# Tuning a minibinder against an arginine repressor

The starting design is a 92-residue minibinder with three helices. It lays the first and third against its target, an arginine repressor from Pseudonocardiaceae.

Starting design: GKLKRGLKKLVRRMRRTAKRFFDPDELEEFDELLEEAEEELEEIVDELEDLDNEDDDEWVDAILFILANTLNNLFANYLPVAKRRRRRRRRR

Target, possibly a single domain of the protein: MESRMDQRERTEILEAAGFTVLGEAADVHGTTPEAATRSVANLAVRPQIRVDAEADDSVGRTEQAWRDNAEAVGLLAEDGSCYVCITGPGAFELPWALVRPPSRPGFLSGLLERAGSIDVVSIAASGSPVVGLFEEEDENWIINVELPR

Structure prediction before any mutation:
Amino acid sequence: MESRMDQRERTEILEAAGFTVLGEAADVHGTTPEAATRSVANLAVRPQIRVDAEADDSVGRTEQAWRDNAEAVGLLAEDGSCYVCITGPGAFELPWALVRPPSRPGFLSGLLERAGSIDVVSIAASGSPVVGLFEEEDENWIINVELPR
Amino acid sequence: GKLKRGLKKLVRRMRRTAKRFFDPDELEEFDELLEEAEEELEEIVDELEDLDNEDDDEWVDAILFILANTLNNLFANYLPVAKRRRRRRRRR
């Protein structure tokens, strides 16, 4: 039986996975976690990056792909921060978590261990892009969506 | 054919998305709605496959895009309902 995650539990999960939790926000330039999640968990959008999920090192390769993509699309602010939400029952009803991903590898395996999933939705502090990271059937997908400003 | 296999993949992806956000009761209810939608869409897909046009990749892609959006709408329409039911259970 899965209980609904509250904000304190989410902070503990994120910190245990290696994130620095810096704060929270109800929205980022008007975009809530729910709205952002719907933009990237959209069956009609295509992933920009697909990582084979069947290899033993797939989580590590997915994390590296996420980091490379975050740099390429400008997800992270100058101080290395972005806003995230992780998935689970009630997750999109929580505010965004303002976080800094750790510089050392391992945060994605930490999320898998602590939350049971590598899924994470992120948004840049400027309000765009939204980046979705989702475990799919045979692949892990990274999806970038630009939102109007 | 390609359309039916594509529909089945889209339904599996939508089910995975639902698991990310819904508790077990919500997931059970949404899954019933998804199964009903799949049955209706399968009838349409069967008719489209009878046109024997699946060699046209652009046509196949356009149809799968329409199917994906139909399922996206089902999810989007259910999400506010699930939130209202959770609010009522918490308060009363």

Binder residues L10, R13 and M14 from helix 1 gather with A68, L71 and N72 from helix 3 around L43, a leucine in a target loop. The binder's R12, R16 and R20 form salt bridges with an acidic target patch made of D119, E136 and E137. Further along, binder F21 rests against target T37, T87 and F92, while the arginine-rich tail of helix 3 passes target R4 and E93.

Nothing here is measured in a lab: the structures are predicted, and each effect is a model's judgment of the interface. Every round makes one swap in the baseline, the best design so far.

## Helix 1 and the target's L43 loop

Round 1. What does K2→R do at the start of helix 1?

Result: The swap is predicted to be tolerated, with no real change, so the baseline keeps K2. Both side chains are positive, and neither makes steady contact with the target.

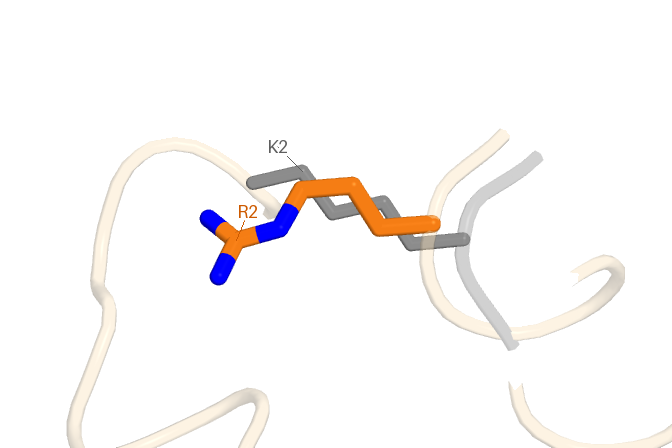
The K2→R swap, with the old side chain gray and the new one orange; target residues, blue in these close-ups, are too distant to appear here. Here and below, any dashes link polar atoms that lie close in one sampled model; some don't hold up in repeat predictions, and the text doesn't count them.

Round 2. How does L10→S, in the middle of helix 1, fare?

Result: The predicted effect is negative. Leucine nestles against target L43, whereas the small, polar serine only grazes it, probably leaving that nonpolar surface less well covered.

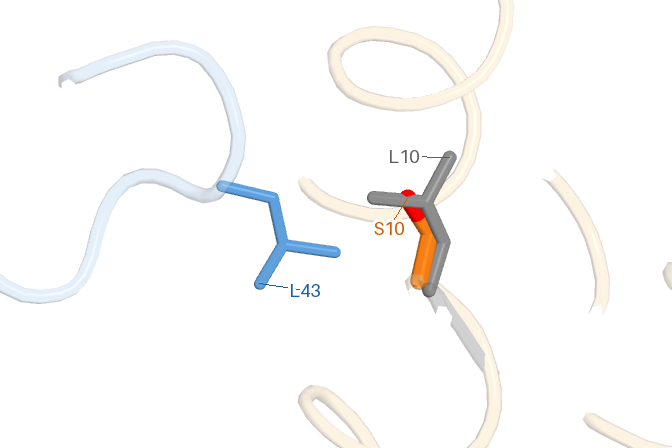
L10→S beside target L43.

Round 3. What about L10→V at the same position?

Result: This is predicted to be severely damaging. Valine still meets target L43, though binder R86 loses its salt bridge to target E93. Being hydrophobic is apparently not enough here, but the local contacts do not explain why valine fares worse than serine.

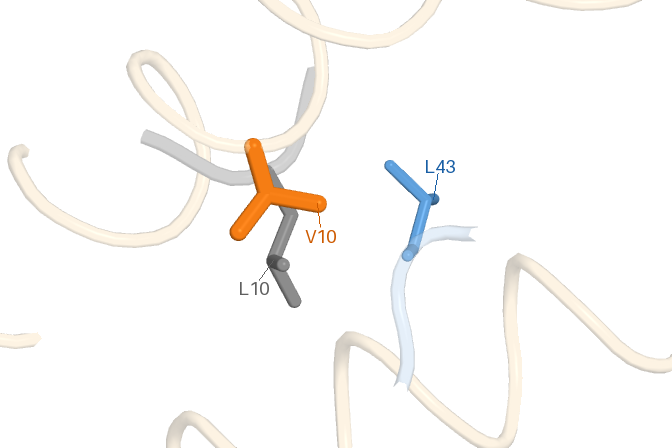
L10→V beside target L43.

Round 4. What happens with R13→W, one turn along the helix?

Result: The predicted effect is strongly negative. Arginine hydrogen-bonds to the backbone of target L43 and lies against both L43 and W141. Tryptophan cannot be placed with confidence, so its contacts are unknown. A rigid ring may be a poor substitute for a flexible chain with a polar tip.

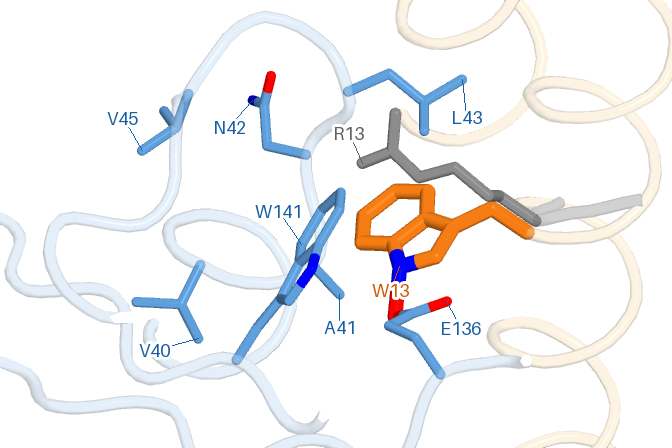
R13→W among target residues including N42, L43, E136 and W141.

## The helix 3 tail and the far end of helix 1

Round 5. What follows from R90→D, a charge reversal in the tail?

Result: The predicted effect is neutral, and R90 stays. The arginine has no steady partner, while aspartate forms a salt bridge with target R4. That pairing brings no evident benefit, perhaps because water competes well for charges at the edge of an interface.

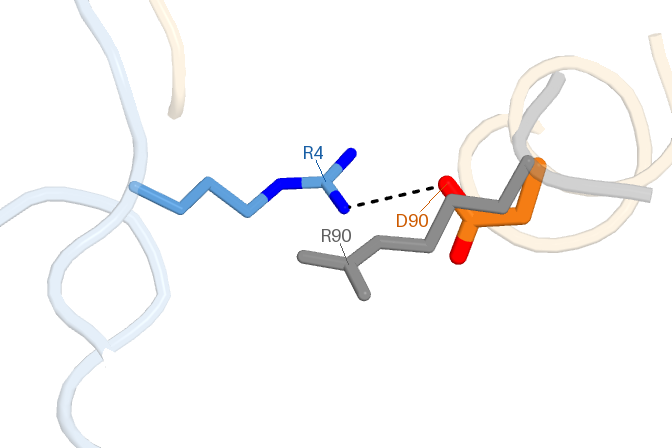
R90→D with target R4.

Round 6. How does the design respond to F22→Q, in the loop after helix 1?

Result: The swap is predicted to be damaging. Phenylalanine only brushes target P89, and glutamine has no lasting contact. Elsewhere, binder P80 settles against target R38 and F92, and binder R86 loses target E93. These shifts suggest that the ring helps set how the binder's helices sit.

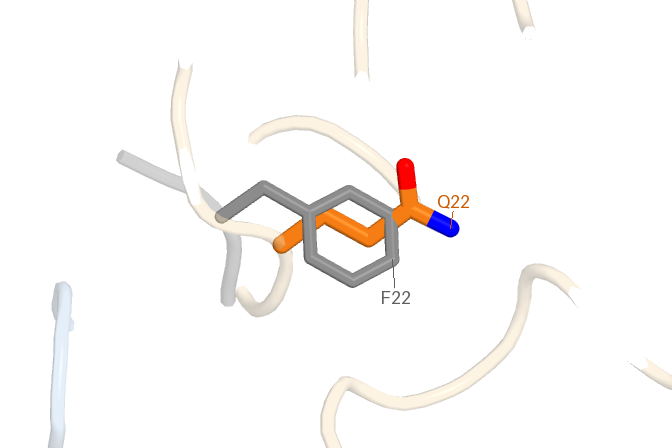
F22→Q, with no target residue near enough to draw.

Round 7. What does T17→A do in the latter part of helix 1?

Result: Its predicted effect is negative. Threonine makes glancing contact with target A41, which the shorter alanine loses. Alanine generally suits helices, so the cost may come from giving up reach or a polar group.

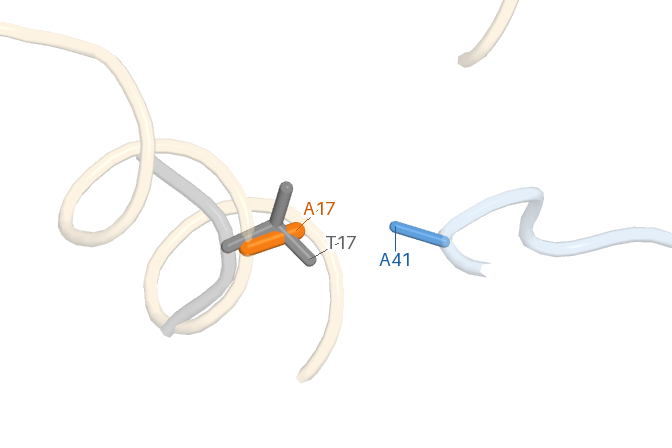
T17→A with target A41.

Round 8. Back in the tail, what comes of R86→Q?

Result: It is predicted to be tolerated, without a gain, and is not carried forward. Arginine forms a salt bridge with target E93 but also sits near the positive target R4. Uncharged glutamine simply rests against R4, so losing an attraction and a repulsion together may roughly cancel out.

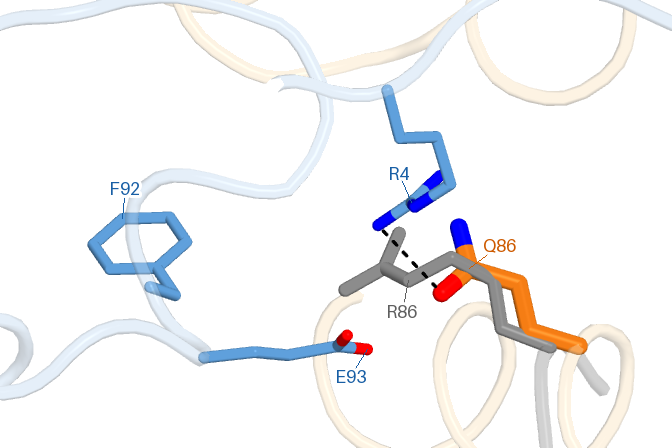
R86→Q with target R4, F92 and E93.

## The target's T37 to A44 stretch

Round 9. What is the effect of N72→K in helix 3?

Result: The predicted effect is negative, and large. Asparagine fits against target N42 and L43, hydrogen-bonding to N42 and to the L43 backbone. Lysine only skims them. Its longer side chain can donate hydrogen bonds but cannot accept them, and probably cannot reproduce the compact amide's geometry.

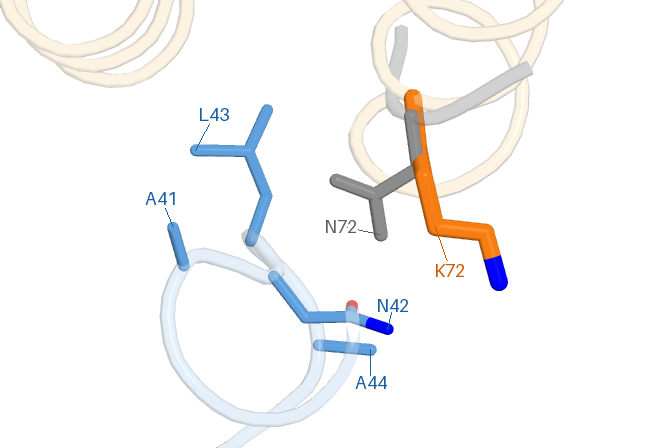
N72→K with target A41, N42, L43 and A44.

Round 10. How does F21→S play out at the end of helix 1?

Result: Serine is predicted to be highly damaging. The phenylalanine ring spans target T37, T87 and F92, while serine holds no steady contact. This patch seems to need a side chain large enough to reach and cover it.

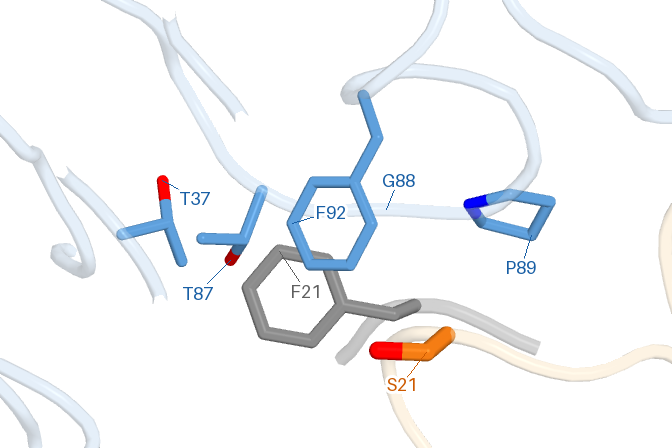
F21→S with target T37, T87, G88, P89 and F92.

Round 11. And what does N72→L do in helix 3?

Result: The predicted effect is strongly negative. Leucine is close to asparagine in size, but its side chain cannot make the hydrogen bonds to target N42 and L43, and its modelled position is uncertain. Taken with lysine, this suggests that the site needs precisely placed polar atoms.

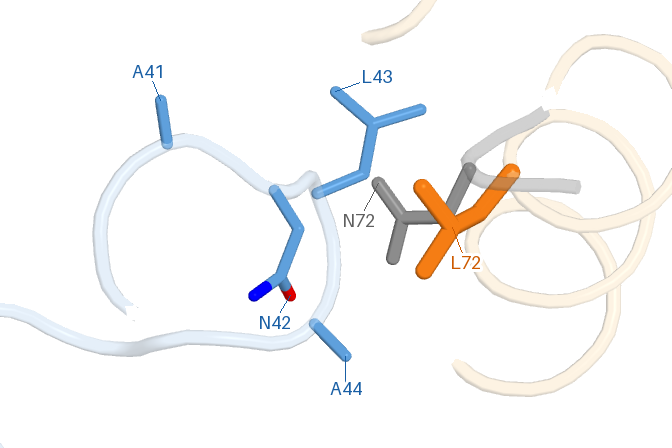
N72→L with target residues A41 through A44.

Round 12. What happens with T17→N in helix 1?

Result: The swap is predicted to be strongly advantageous, and N17 joins the baseline. Where threonine just brushes target A41, asparagine hydrogen-bonds to its backbone. Loops often leave backbone groups available, and the amide appears to have the reach to use one. That reading also fits alanine, which has neither the length nor the polar group.

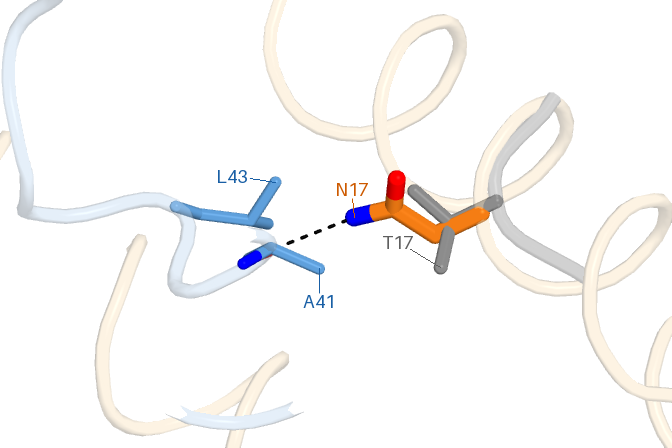
T17→N with target A41 and L43.

## The target's acidic patch and W141

Round 13. What does R16→E, a charge reversal in helix 1, do?

Result: Against the new baseline, the predicted effect is negative. Arginine lies along target E136 and E137 and forms a salt bridge with E136. Glutamate keeps none of this, plausibly because the acidic patch repels it.

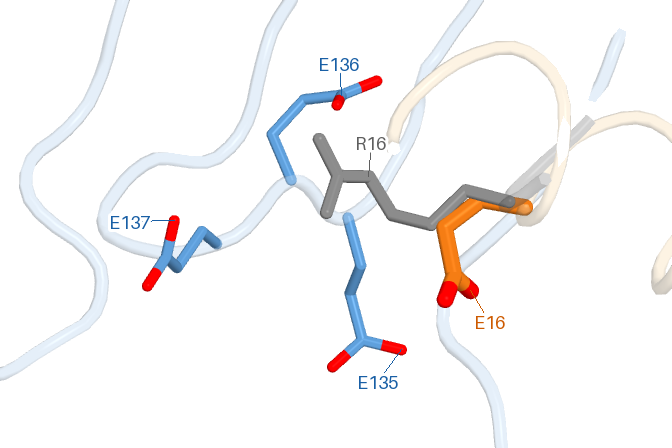
R16→E with target E135, E136 and E137.

Round 14. How does R13→Y fare, a turn earlier in the helix?

Result: Tyrosine is predicted to be severely damaging. It still leans on target W141 but loses arginine's contact and backbone hydrogen bond with target L43. Binder R20 also sits less snugly against target D119. With both aromatic swaps faring badly, arginine's ability to link W141 to the L43 loop looks important.

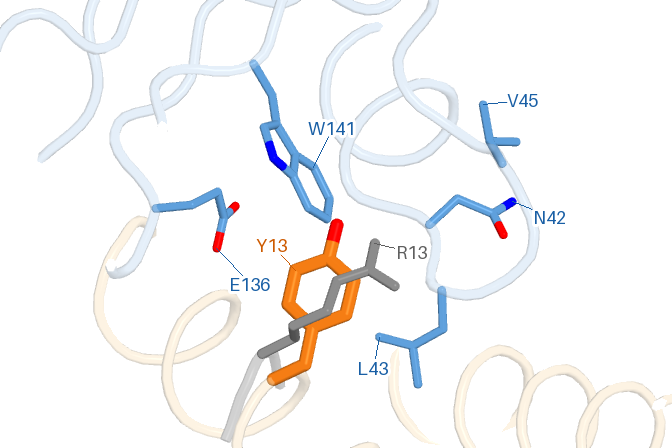
R13→Y with target N42, L43, V45, E136 and W141.

## Outlying positions and the helix 1 face

Round 15. What comes of D55→G, in the loop before helix 3?

Result: The predicted effect is positive, and G55 enters the baseline alongside N17. Neither aspartate nor glycine steadily touches the target, and the only contact change is that binder P24 leaves target E2. The contacts do not explain the gain, although glycine's flexibility might ease the turn between helices.

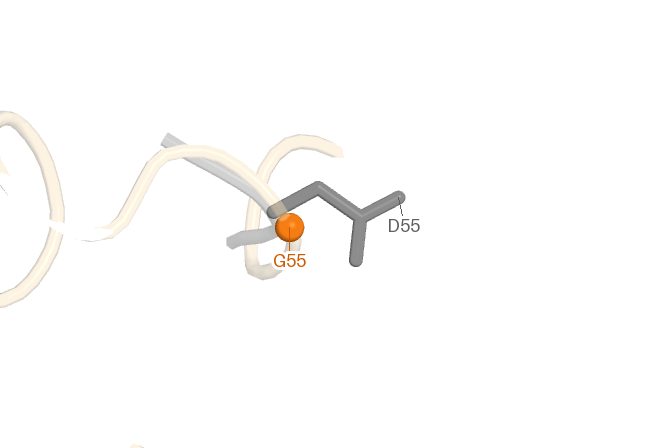
D55→G, with no target residue close enough to show.

Round 16. What does D25→E do at the start of helix 2?

Result: The swap is predicted to be damaging. Aspartate has no steady target contact, whereas glutamate, longer by one carbon, brings its negative charge near target E2. Repulsion is a likely cause.

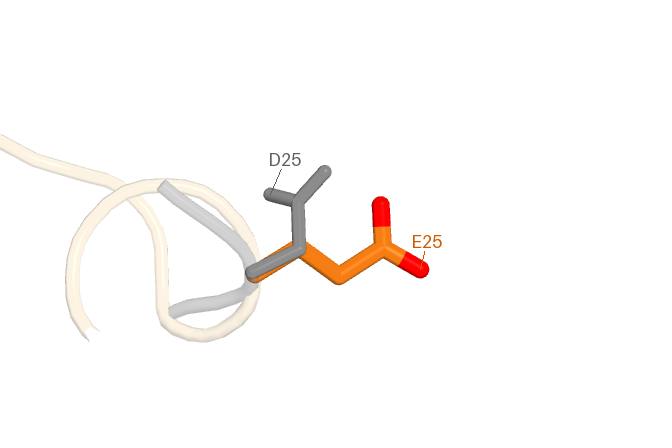
D25→E, with no target residue within drawing range.

Round 17. How does F21→K turn out at the end of helix 1?

Result: Its predicted effect is negative. In this baseline, the ring contacts target T37, R38 and F92. Lysine retains only F92, and binder K83 loses its salt bridge to target E34. Lysine's long carbon chain may partly stand in for the ring, which would fit a milder loss than serine's, though the baselines differ.

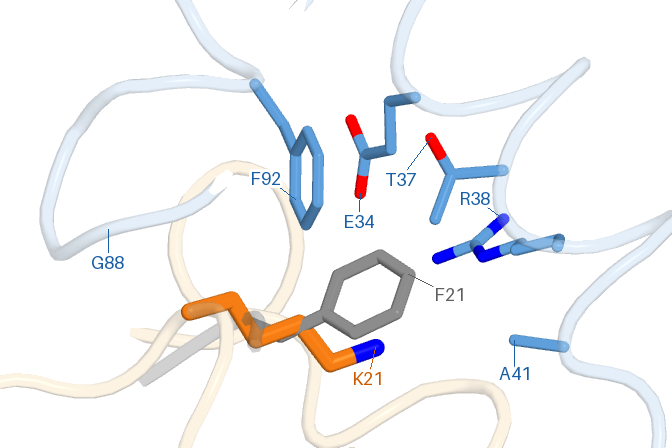
F21→K among target residues including E34, T37, R38 and F92.

Round 18. What is the effect of L10→N, midway along helix 1?

Result: Asparagine is predicted to be damaging, so L10 stays. Like leucine, it sits against target L43, but it presents a polar amide to a nonpolar neighbour. Together with serine and valine, it suggests that both leucine's shape and its hydrophobicity matter.

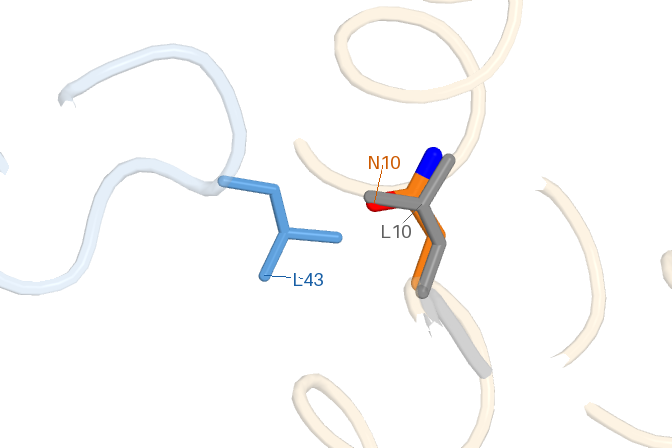
L10→N beside target L43.

## The whole interface

The best design overall carries T17→N + D55→G, and its predicted advantage over the start is large. Its interface is modelled with confidence, though whether it really binds is unknown.

Final design: GKLKRGLKKLVRRMRRNAKRFFDPDELEEFDELLEEAEEELEEIVDELEDLDNEGDDEWVDAILFILANTLNNLFANYLPVAKRRRRRRRRR

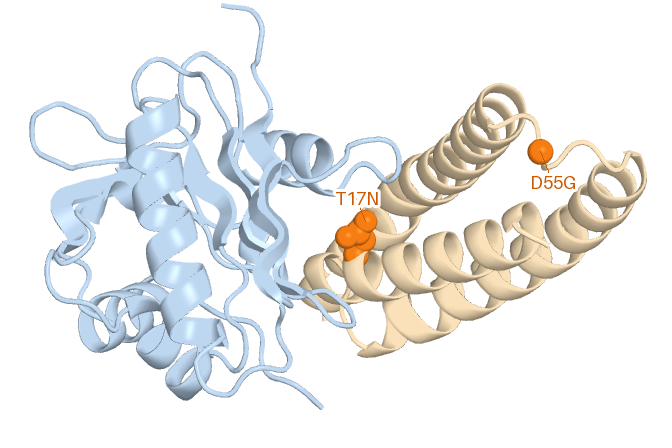
The final complex, with the target pale blue, the binder pale orange, and the changed residues N17 and G55 as orange spheres.

## What this target wants

The predictions favor a binder that covers the target's L43 and hydrogen-bonds to the backbone around it. Leucine at binder position 10 supplies nonpolar cover, alongside the untested M14, A68 and L71. Arginine at 13 and asparagine at 72 reach the target's L43 backbone, and asparagine at 17 reaches that of A41.

Around this centre, they favor phenylalanine at binder position 21, against target T37, R38 and F92, and arginine at 16, facing the acidic patch. Binder R12 and R20 also pair with that patch but are untested. Among positions with little or no contact, phenylalanine is preferred at 22 and glycine at 55, while 2, 86 and 90 tolerate the swaps tried.

The choices to avoid, on these predictions, are shorter or polar side chains at 10, aromatic rings at 13, alanine at 17, losing the ring at 21 or 22, and replacing the amide at 72. Negative charge is also best kept away from the target's own acidic residues, as glutamate at 16 and 25 suggests.